# Editing a minibinder against a Colwellia DUF3261 protein

How does a small helical protein grip a surface that is part oily and part charged? The target here, a DUF3261 domain-containing protein from Colwellia, presents strands and loops where leucines, valines and prolines lie among glutamines, lysines and glutamates. A binder has to cover the nonpolar side chains without stranding the polar ones.

Target sequence: MSVKLMLAALVFMLCGCSSNSNVGVNQNNVNQVDIAEAVTLQLTAPPGSLVNQSKNQLLTITYQGKENQLLTQLELTEQGLNLVAVSPQGLPLFELVFVEGQALKQKKYVEFDMLPLPYIISDIQLVYWPLAALNAALTDAVITENENGKERIIKSDGNLIISIVKGTDSISYKHFQRGYQLTILPME

The starting binder has 68 residues and three helices: SKFAGIDFSPEELRRIARVLERLLPALDSGGGNFREFQEIIRRVIRVLRSGDDPEAVDEHFRRIAAAA

Structure prediction before any mutation:
């Protein structure tokens, strides 16, 4: 069931042949992502404590009642990050290379129209970067943590736009303004 | 290499194989019933690592995509 559902979703996305590489990225700043209405995040290289980390993750993206699973390998480097995504069946989906100061490099092996790829990078940074770095990189929004860093919320003009809950086994990311959810299951 | 209009280079195939090889044991730690995915992924790795037949890679990916 899930294999056929995932492949059907991928085939359906292939019919949308338009390039979405510019969606969510500010045309005048190659590393700035529009993460919500009137809110931008400047993508940055990992702070020193995160450099050289590698993470294998199962990402579940839920949008408009549709769920898609990605197996990902995330590598954090001094200058940025590399992300490779495959389906649970091993079909390559896309590769993202972020180097601070350079335009985001995207290689789509299939048309992946579920979520603009720059949002995946900004969501990763909102999850993993320290608050001080994020608040310096956000415009017109503030990120805060509740009790001991287990919950992050992003507010703009007093409105909650994103919540991140770091549970025992997984991280739950909810984007209230855009109506999508990302679940990150770390794997060893 | 005509799968979905995509032309895989040999270096891309090797990189994807390395990623899959690293992900494969990670699926054991996930705790769910990933056995079906692991078996399929092992076959993908074997095809990618054969290295000598780009047509076999394209055919294999076409079969995965068509089974949807």
């Amino acid at each position: 069931m899930s294999v056929k559902l995932m492949l059907a979703a991928l085939v359906f996305m292939l019919c949308g042949c338009s390039s979405n590489s510019n969606v969510g990225v500010n045309q005048n700043n190659v590393n700035q992502v529009d993460i919500a209405e009137a809110v931008t995040l400047q993508l940055t290289a990992p702070p020193g404590s995160l450099v050289n980390q590698s993470k294998n993750q199962l990402l579940t993206i839920t949008y408009q009642g549709k769920e898609n699973q990605l197996l990902t390998q995330l590598e954090l480097t001094e200058q940025g990050l590399n992300l490779v995504a495959v389906s649970p069946q091993g079909l390559p989906l896309f590769e993202l290379v972020f180097v601070e100061g350079q335009a985001l490099k995207q290689k789509k092996y299939v048309e992946f129209d579920m979520l603009p790829l720059p949002y995946i990078i900004s969501d990763i940074q909102l999850v993993y970067w320290p608050l001080a770095a994020l608040n310096a990189a956000l415009t017109d929004a503030v990120i805060t943590e509740n009790e001991n860093g287990k919950e992050r919320i992003i507010k703009s003009d007093g409105n909650l736009i994103i919540s991140i809950v770091k549970g025992t086994d997984s991280i739950s990311y909810k984007h209230f303004q855009r109506g999508y959810q990302l679940t990150i299951l770390p794997m060893e | 290499s005509k799968f979905a209009g995509i032309d895989f280079s040999p270096e891309e195939l090797r990189r994807i194989a390395r990623v899959l090889e690293r992900l494969l044991p990670a699926l054991d730690s996930g705790g769910g019933n990933f056995r079906e995915f692991q078996e399929i992924i092992r076959r993908v790795i074997r095809v990618l690592r054969s290295g000598d037949d780009p047509e076999a890679v394209d055919e294999h990916f076409r079969r995965i995509a068509a089974a949807a």

All structures and binding outcomes here come from computation, not experiment. Each design is built on the current lead, the best so far, and compared with it.

## Ile6Thr

Ile6, in the binder's N-terminal loop, rests against target Tyr109. With threonine there, predicted binding is enhanced, and this design becomes the current lead.

Thr6 only grazes target Lys107 and Tyr109, but binder Lys2 gains a backbone hydrogen bond with target Glu111. A smaller, more polar residue may let the loop settle along the target's backbone.

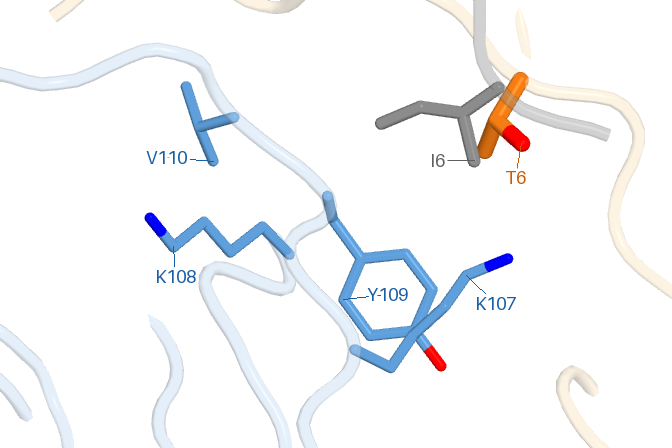
Ile6Thr near target Lys107 and Tyr109, with the old side chain gray, the new one orange and target residues blue. Only one of the repeated predictions is pictured each time, with dashes for its possible hydrogen bonds; the text follows the consensus of the predictions, so the two can differ.

## Ala4Leu

In the same loop, Ala4 makes slight contact with target Tyr109 and Val110. The Ala4Leu variant is predicted to outperform the current lead, and the edit is kept.

Leu4 lies along the target from Lys108 to Glu111 and forms a backbone hydrogen bond with Tyr109. Binder Ser1, Phe3 and Thr6 also gain contacts. The larger nonpolar side chain probably anchors the loop.

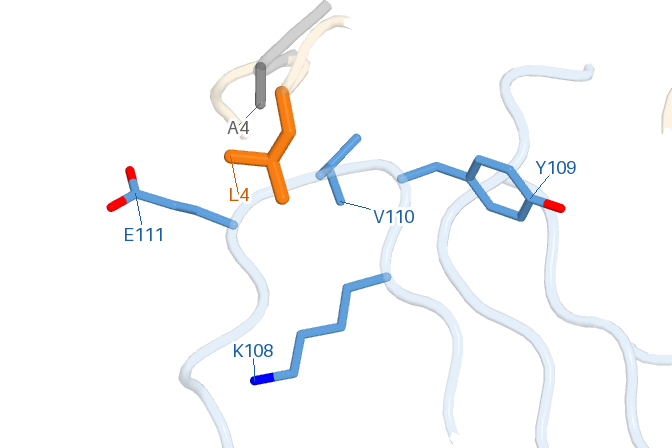
Ala4Leu beside target Lys108, Tyr109, Val110 and Glu111.

## Val19Leu, Leu23Met and Ala65Leu

On binder helix 1, Val19 sits against target Gln73 and Val84, and Leu23 against Asn56 and Leu71. Ala65, on helix 3, brushes target Leu91. With all three edits, the binder likely ranks far below the current lead.

No reliable bound arrangement emerges. Longer side chains may crowd the interface, but no single edit can be blamed.

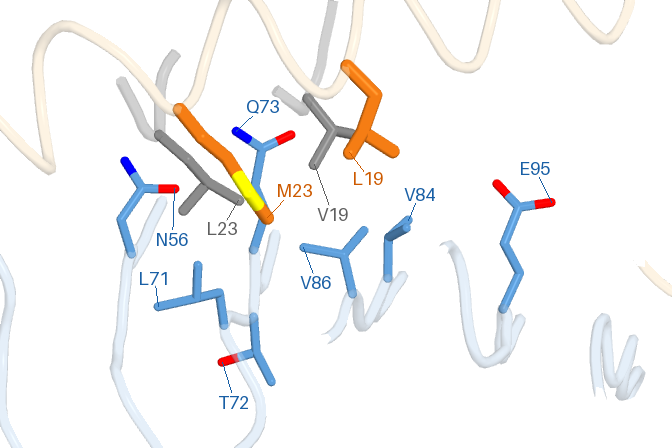
Val19Leu and Leu23Met near target Asn56, Leu71, Gln73 and Val84.

## Leu23Tyr, Phe34Leu and Phe37Leu

Binder Leu23 meets target Asn56 and Leu71, while Phe34, in a loop, touches Leu58, and Phe37, on helix 2, covers Pro88. Predicted binding under these edits is severely impaired, so they are dropped.

Again, the binder cannot be placed with confidence. Tyrosine might be too bulky, the leucines too small, or both.

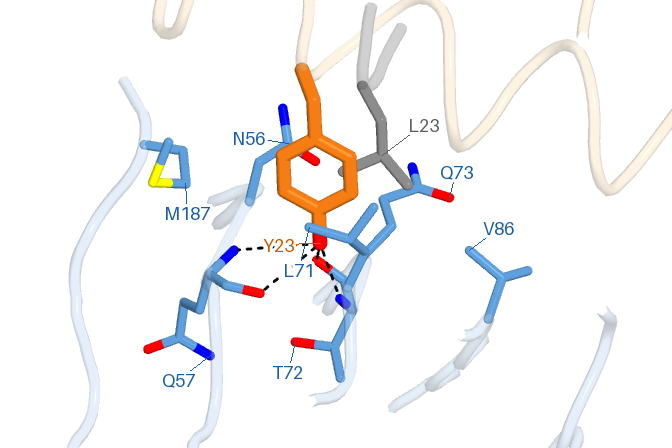
Leu23Tyr near target Asn56, Leu71 and Val86.

## Leu20Tyr

Leu20, on binder helix 1, leans on target Val86. Tyrosine here preserves predicted binding, and the current lead stands.

Tyr20 keeps that contact and hydrogen-bonds to the backbone of target Gly90. Elsewhere, the binder gains contacts with Met187, but Ile16 leaves target Pro92 and Leu23 leaves Leu71. The gains and losses seem to cancel.

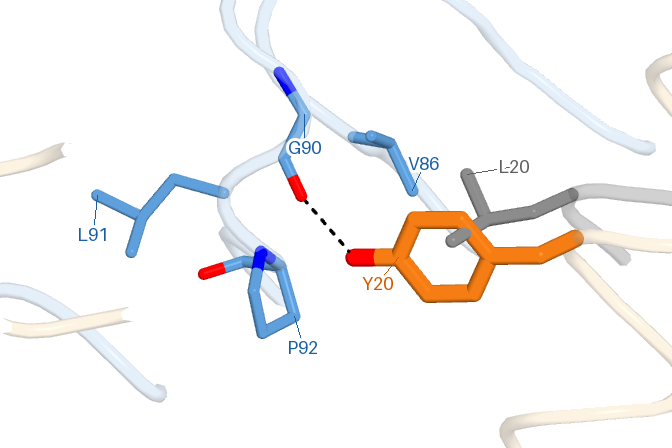
Leu20Tyr beside target Val86, Gly90 and Pro92.

## Leu4Ile, Phe34Met and Phe37Leu

Binder Leu4 runs along target Lys108 to Glu111, and the two phenylalanines cover Leu58 and Pro88. This variant is expected to perform far worse than the current lead and is set aside.

Ile4 retains the leucine's contacts, but Met34 hardly reaches target Leu58. Leu37 touches target Pro88 and Leu71, while binder Leu23 and Leu27 both lose Leu71. Removing the rings may disturb this nonpolar cluster, although the edits are not tested separately.

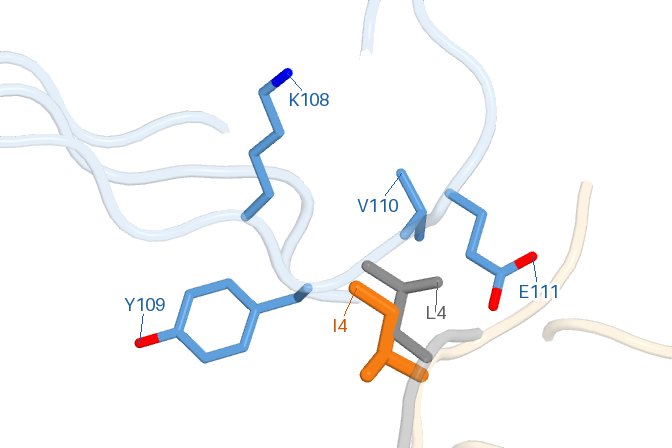
Leu4Ile beside target Lys108, Tyr109, Val110 and Glu111.

## Ser1Met, Ile40Ser and Ala68Gln

Binder Ser1 touches target Val110, Ile40 on helix 2 rests on Gln89, and the terminal Ala68 has no lasting partner. Predicted binding is enhanced, and all three edits enter the current lead.

Met1 spans target Leu93 and Val110. Ser40 hydrogen-bonds to the backbone of target Gln89, and Gln68 also bonds to that residue. Binder Val44 gains contact with Gly90, while Thr6 loses Tyr109. Nonpolar now meets nonpolar and polar meets polar, a plausible benefit, though each edit's share is unknown.

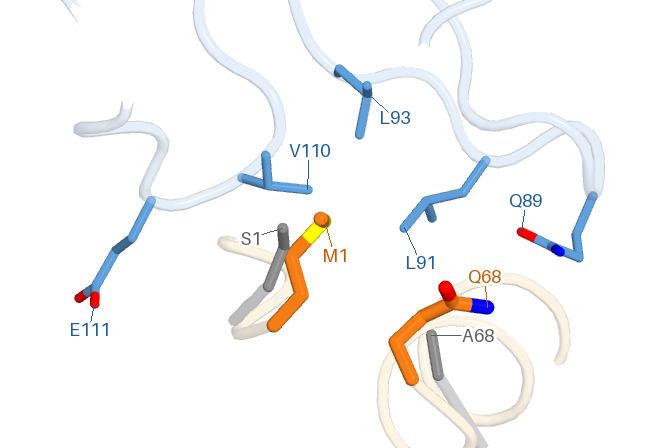
Ser1Met and Ala68Gln with target Gln89, Leu93 and Val110.

## Gly30Gln

Gly30, at the end of binder helix 1, skims target Leu185 and Met187. The Gly30Gln variant is predicted to perform on par with the current lead and is not kept.

Gln30 settles against Met187, but this peripheral contact apparently adds little.

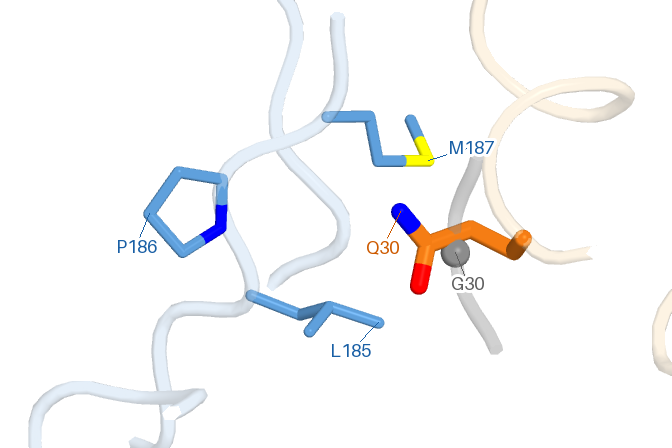
Gly30Gln near target Leu185, Pro186 and Met187.

## Phe61Lys

Phe61, on binder helix 3, covers target Leu91 and Pro92. With lysine there, the binder likely ranks below the current lead, which stays in place.

Lys61 finds no stable partner, and the N-terminal loop rearranges. Binder Phe3 and Leu4 pick up Pro92 and Leu91, and Thr6 bonds to the Tyr109 backbone, but Met1 loses its contacts and Lys2 its backbone bond. A charged chain is probably a poor substitute for a ring on this oily patch.

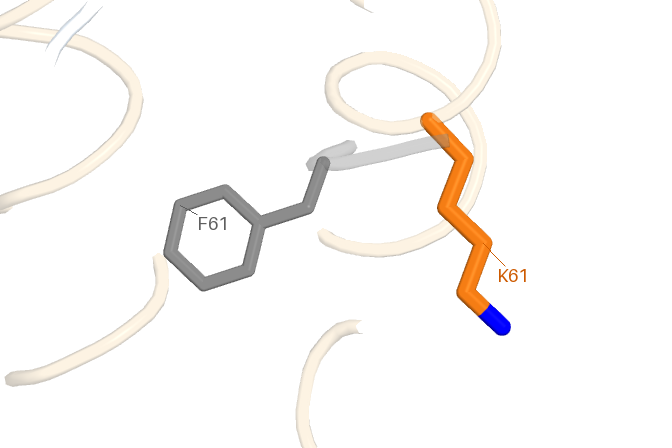
Phe61Lys, with the old binder laid onto the new pose and no target residue close enough to draw.

## Asn33Arg

Asn33, in a binder loop, has no consistent contact with the target. Predicted binding under Asn33Arg is preserved, leaving the current lead unchanged.

Arg33 just reaches target Leu185. Binder Phe34 gains Leu185 and Leu20 gains Gly90, but Ser29 lets go of Glu188, which looks like an even trade.

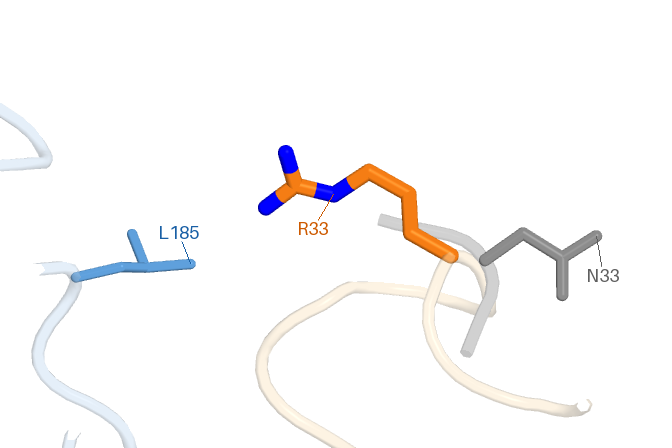
Asn33Arg near target Leu185.

## Arg22Lys

Arg22, on binder helix 1, hydrogen-bonds to target Ser54 and Gln73 and forms a salt bridge with Glu75. Lysine leaves predicted binding about the same and is not adopted.

Lys22 makes only glancing contact with target Asn56, Gln73 and Glu75. The contacts do not explain why losing the arginine's bonds costs so little.

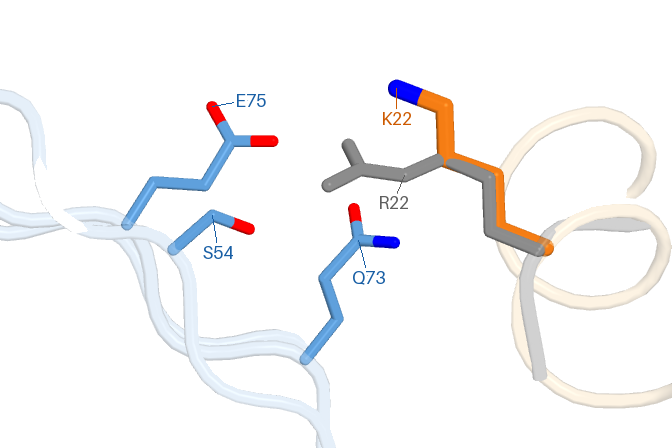
Arg22Lys near target Ser54, Gln73 and Glu75.

## Glu12Asp

Glu12, early in binder helix 1, forms a salt bridge with target Lys107. The Glu12Asp variant is expected to match the current lead, which is retained.

Asp12 keeps the bridge, although it sits near the like-charged target Glu95, which binder Arg15 now presses against. The shorter acid seems to be tolerated.

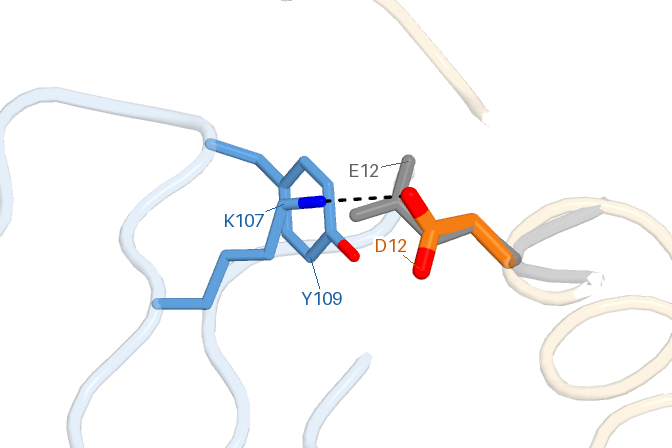
Glu12Asp near target Lys107 and Tyr109.

## Glu12Lys

This edit reverses the charge of binder Glu12, the partner of target Lys107. The binder likely ranks alongside the current lead, and glutamate stays.

Lys12 gives up the bridge and hydrogen-bonds to target Tyr109. Since either charge serves, the bridge is probably dispensable, as ion pairs exposed to water often are.

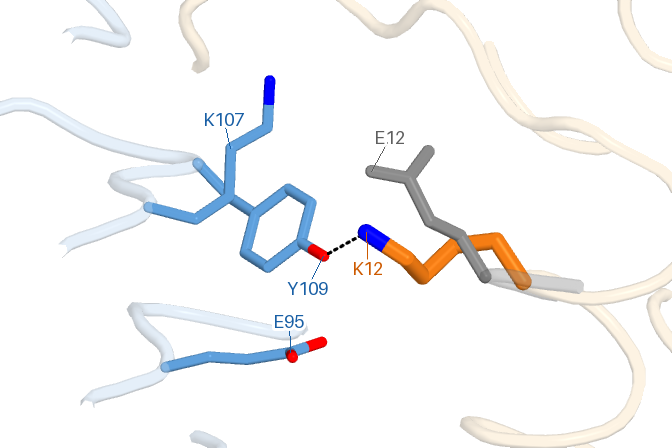
Glu12Lys near target Glu95, Lys107 and Tyr109.

## Phe3Tyr

Phe3, in the binder's N-terminal loop, contacts target Leu91 and Tyr109. Predicted binding under Phe3Tyr is preserved, and the current lead holds.

Tyr3 keeps Leu91 but loses Tyr109. Covering Leu91 may be enough at this position.

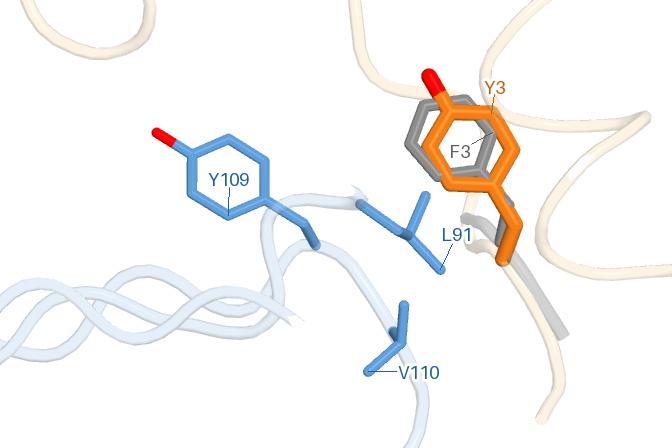
Phe3Tyr near target Leu91, Tyr109 and Val110.

## Phe8Leu

Binder Phe8, just before helix 1, lies against target Tyr109. Leucine maintains predicted binding and is not carried forward.

Leu8 makes the same contact, suggesting that a nonpolar side chain suffices without a ring.

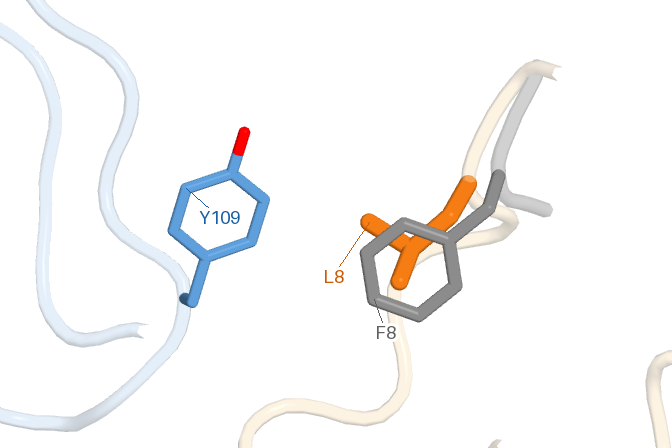
Phe8Leu beside target Tyr109.

## What this target wants

The best design carries Ser1Met, Ala4Leu, Ile6Thr, Ile40Ser and Ala68Gln. It has a confidently modelled interface and is predicted to bind far better than the starting design.

Final sequence: MKFLGTDFSPEELRRIARVLERLLPALDSGGGNFREFQESIRRVIRVLRSGDDPEAVDEHFRRIAAAQ

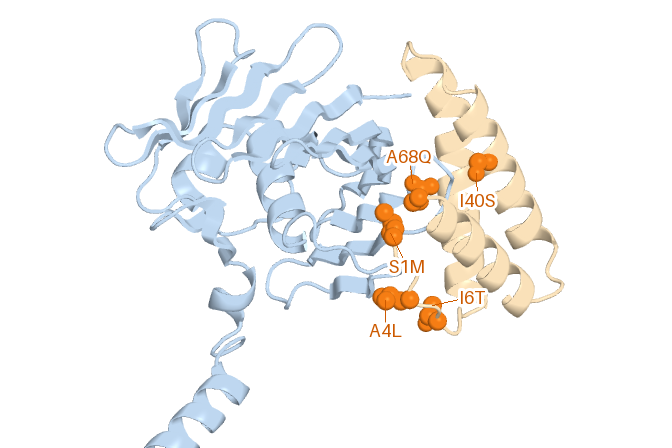
The final complex, with the target pale blue, the binder pale orange and side chains that differ from the start as orange spheres.

The predictions favor a binder whose N-terminal loop forms backbone bonds with target Tyr109 and Glu111, with leucine at position 4 and the smaller, polar threonine at 6. They also favor, as a set, methionine at 1 over target Leu93 and Val110 and hydrogen-bonding side chains at 40 and 68 beside Gln89.

Nonpolar contacts appear to carry the rest: binder Ile16, Val19, Leu20, Leu23 and Leu27 along helix 1, and Phe34, Phe37 and Phe61 over target Leu58, Pro88, and Leu91 and Pro92. Binder positions 3, 8, 12, 20, 22, 30 and 33 tolerate the substitutions tried, without predicted gain.

The predictions argue against lysine at 61, and against the combinations that enlarge Val19 and Leu23 or strip the rings from Phe34 and Phe37, though the individual culprits remain unknown.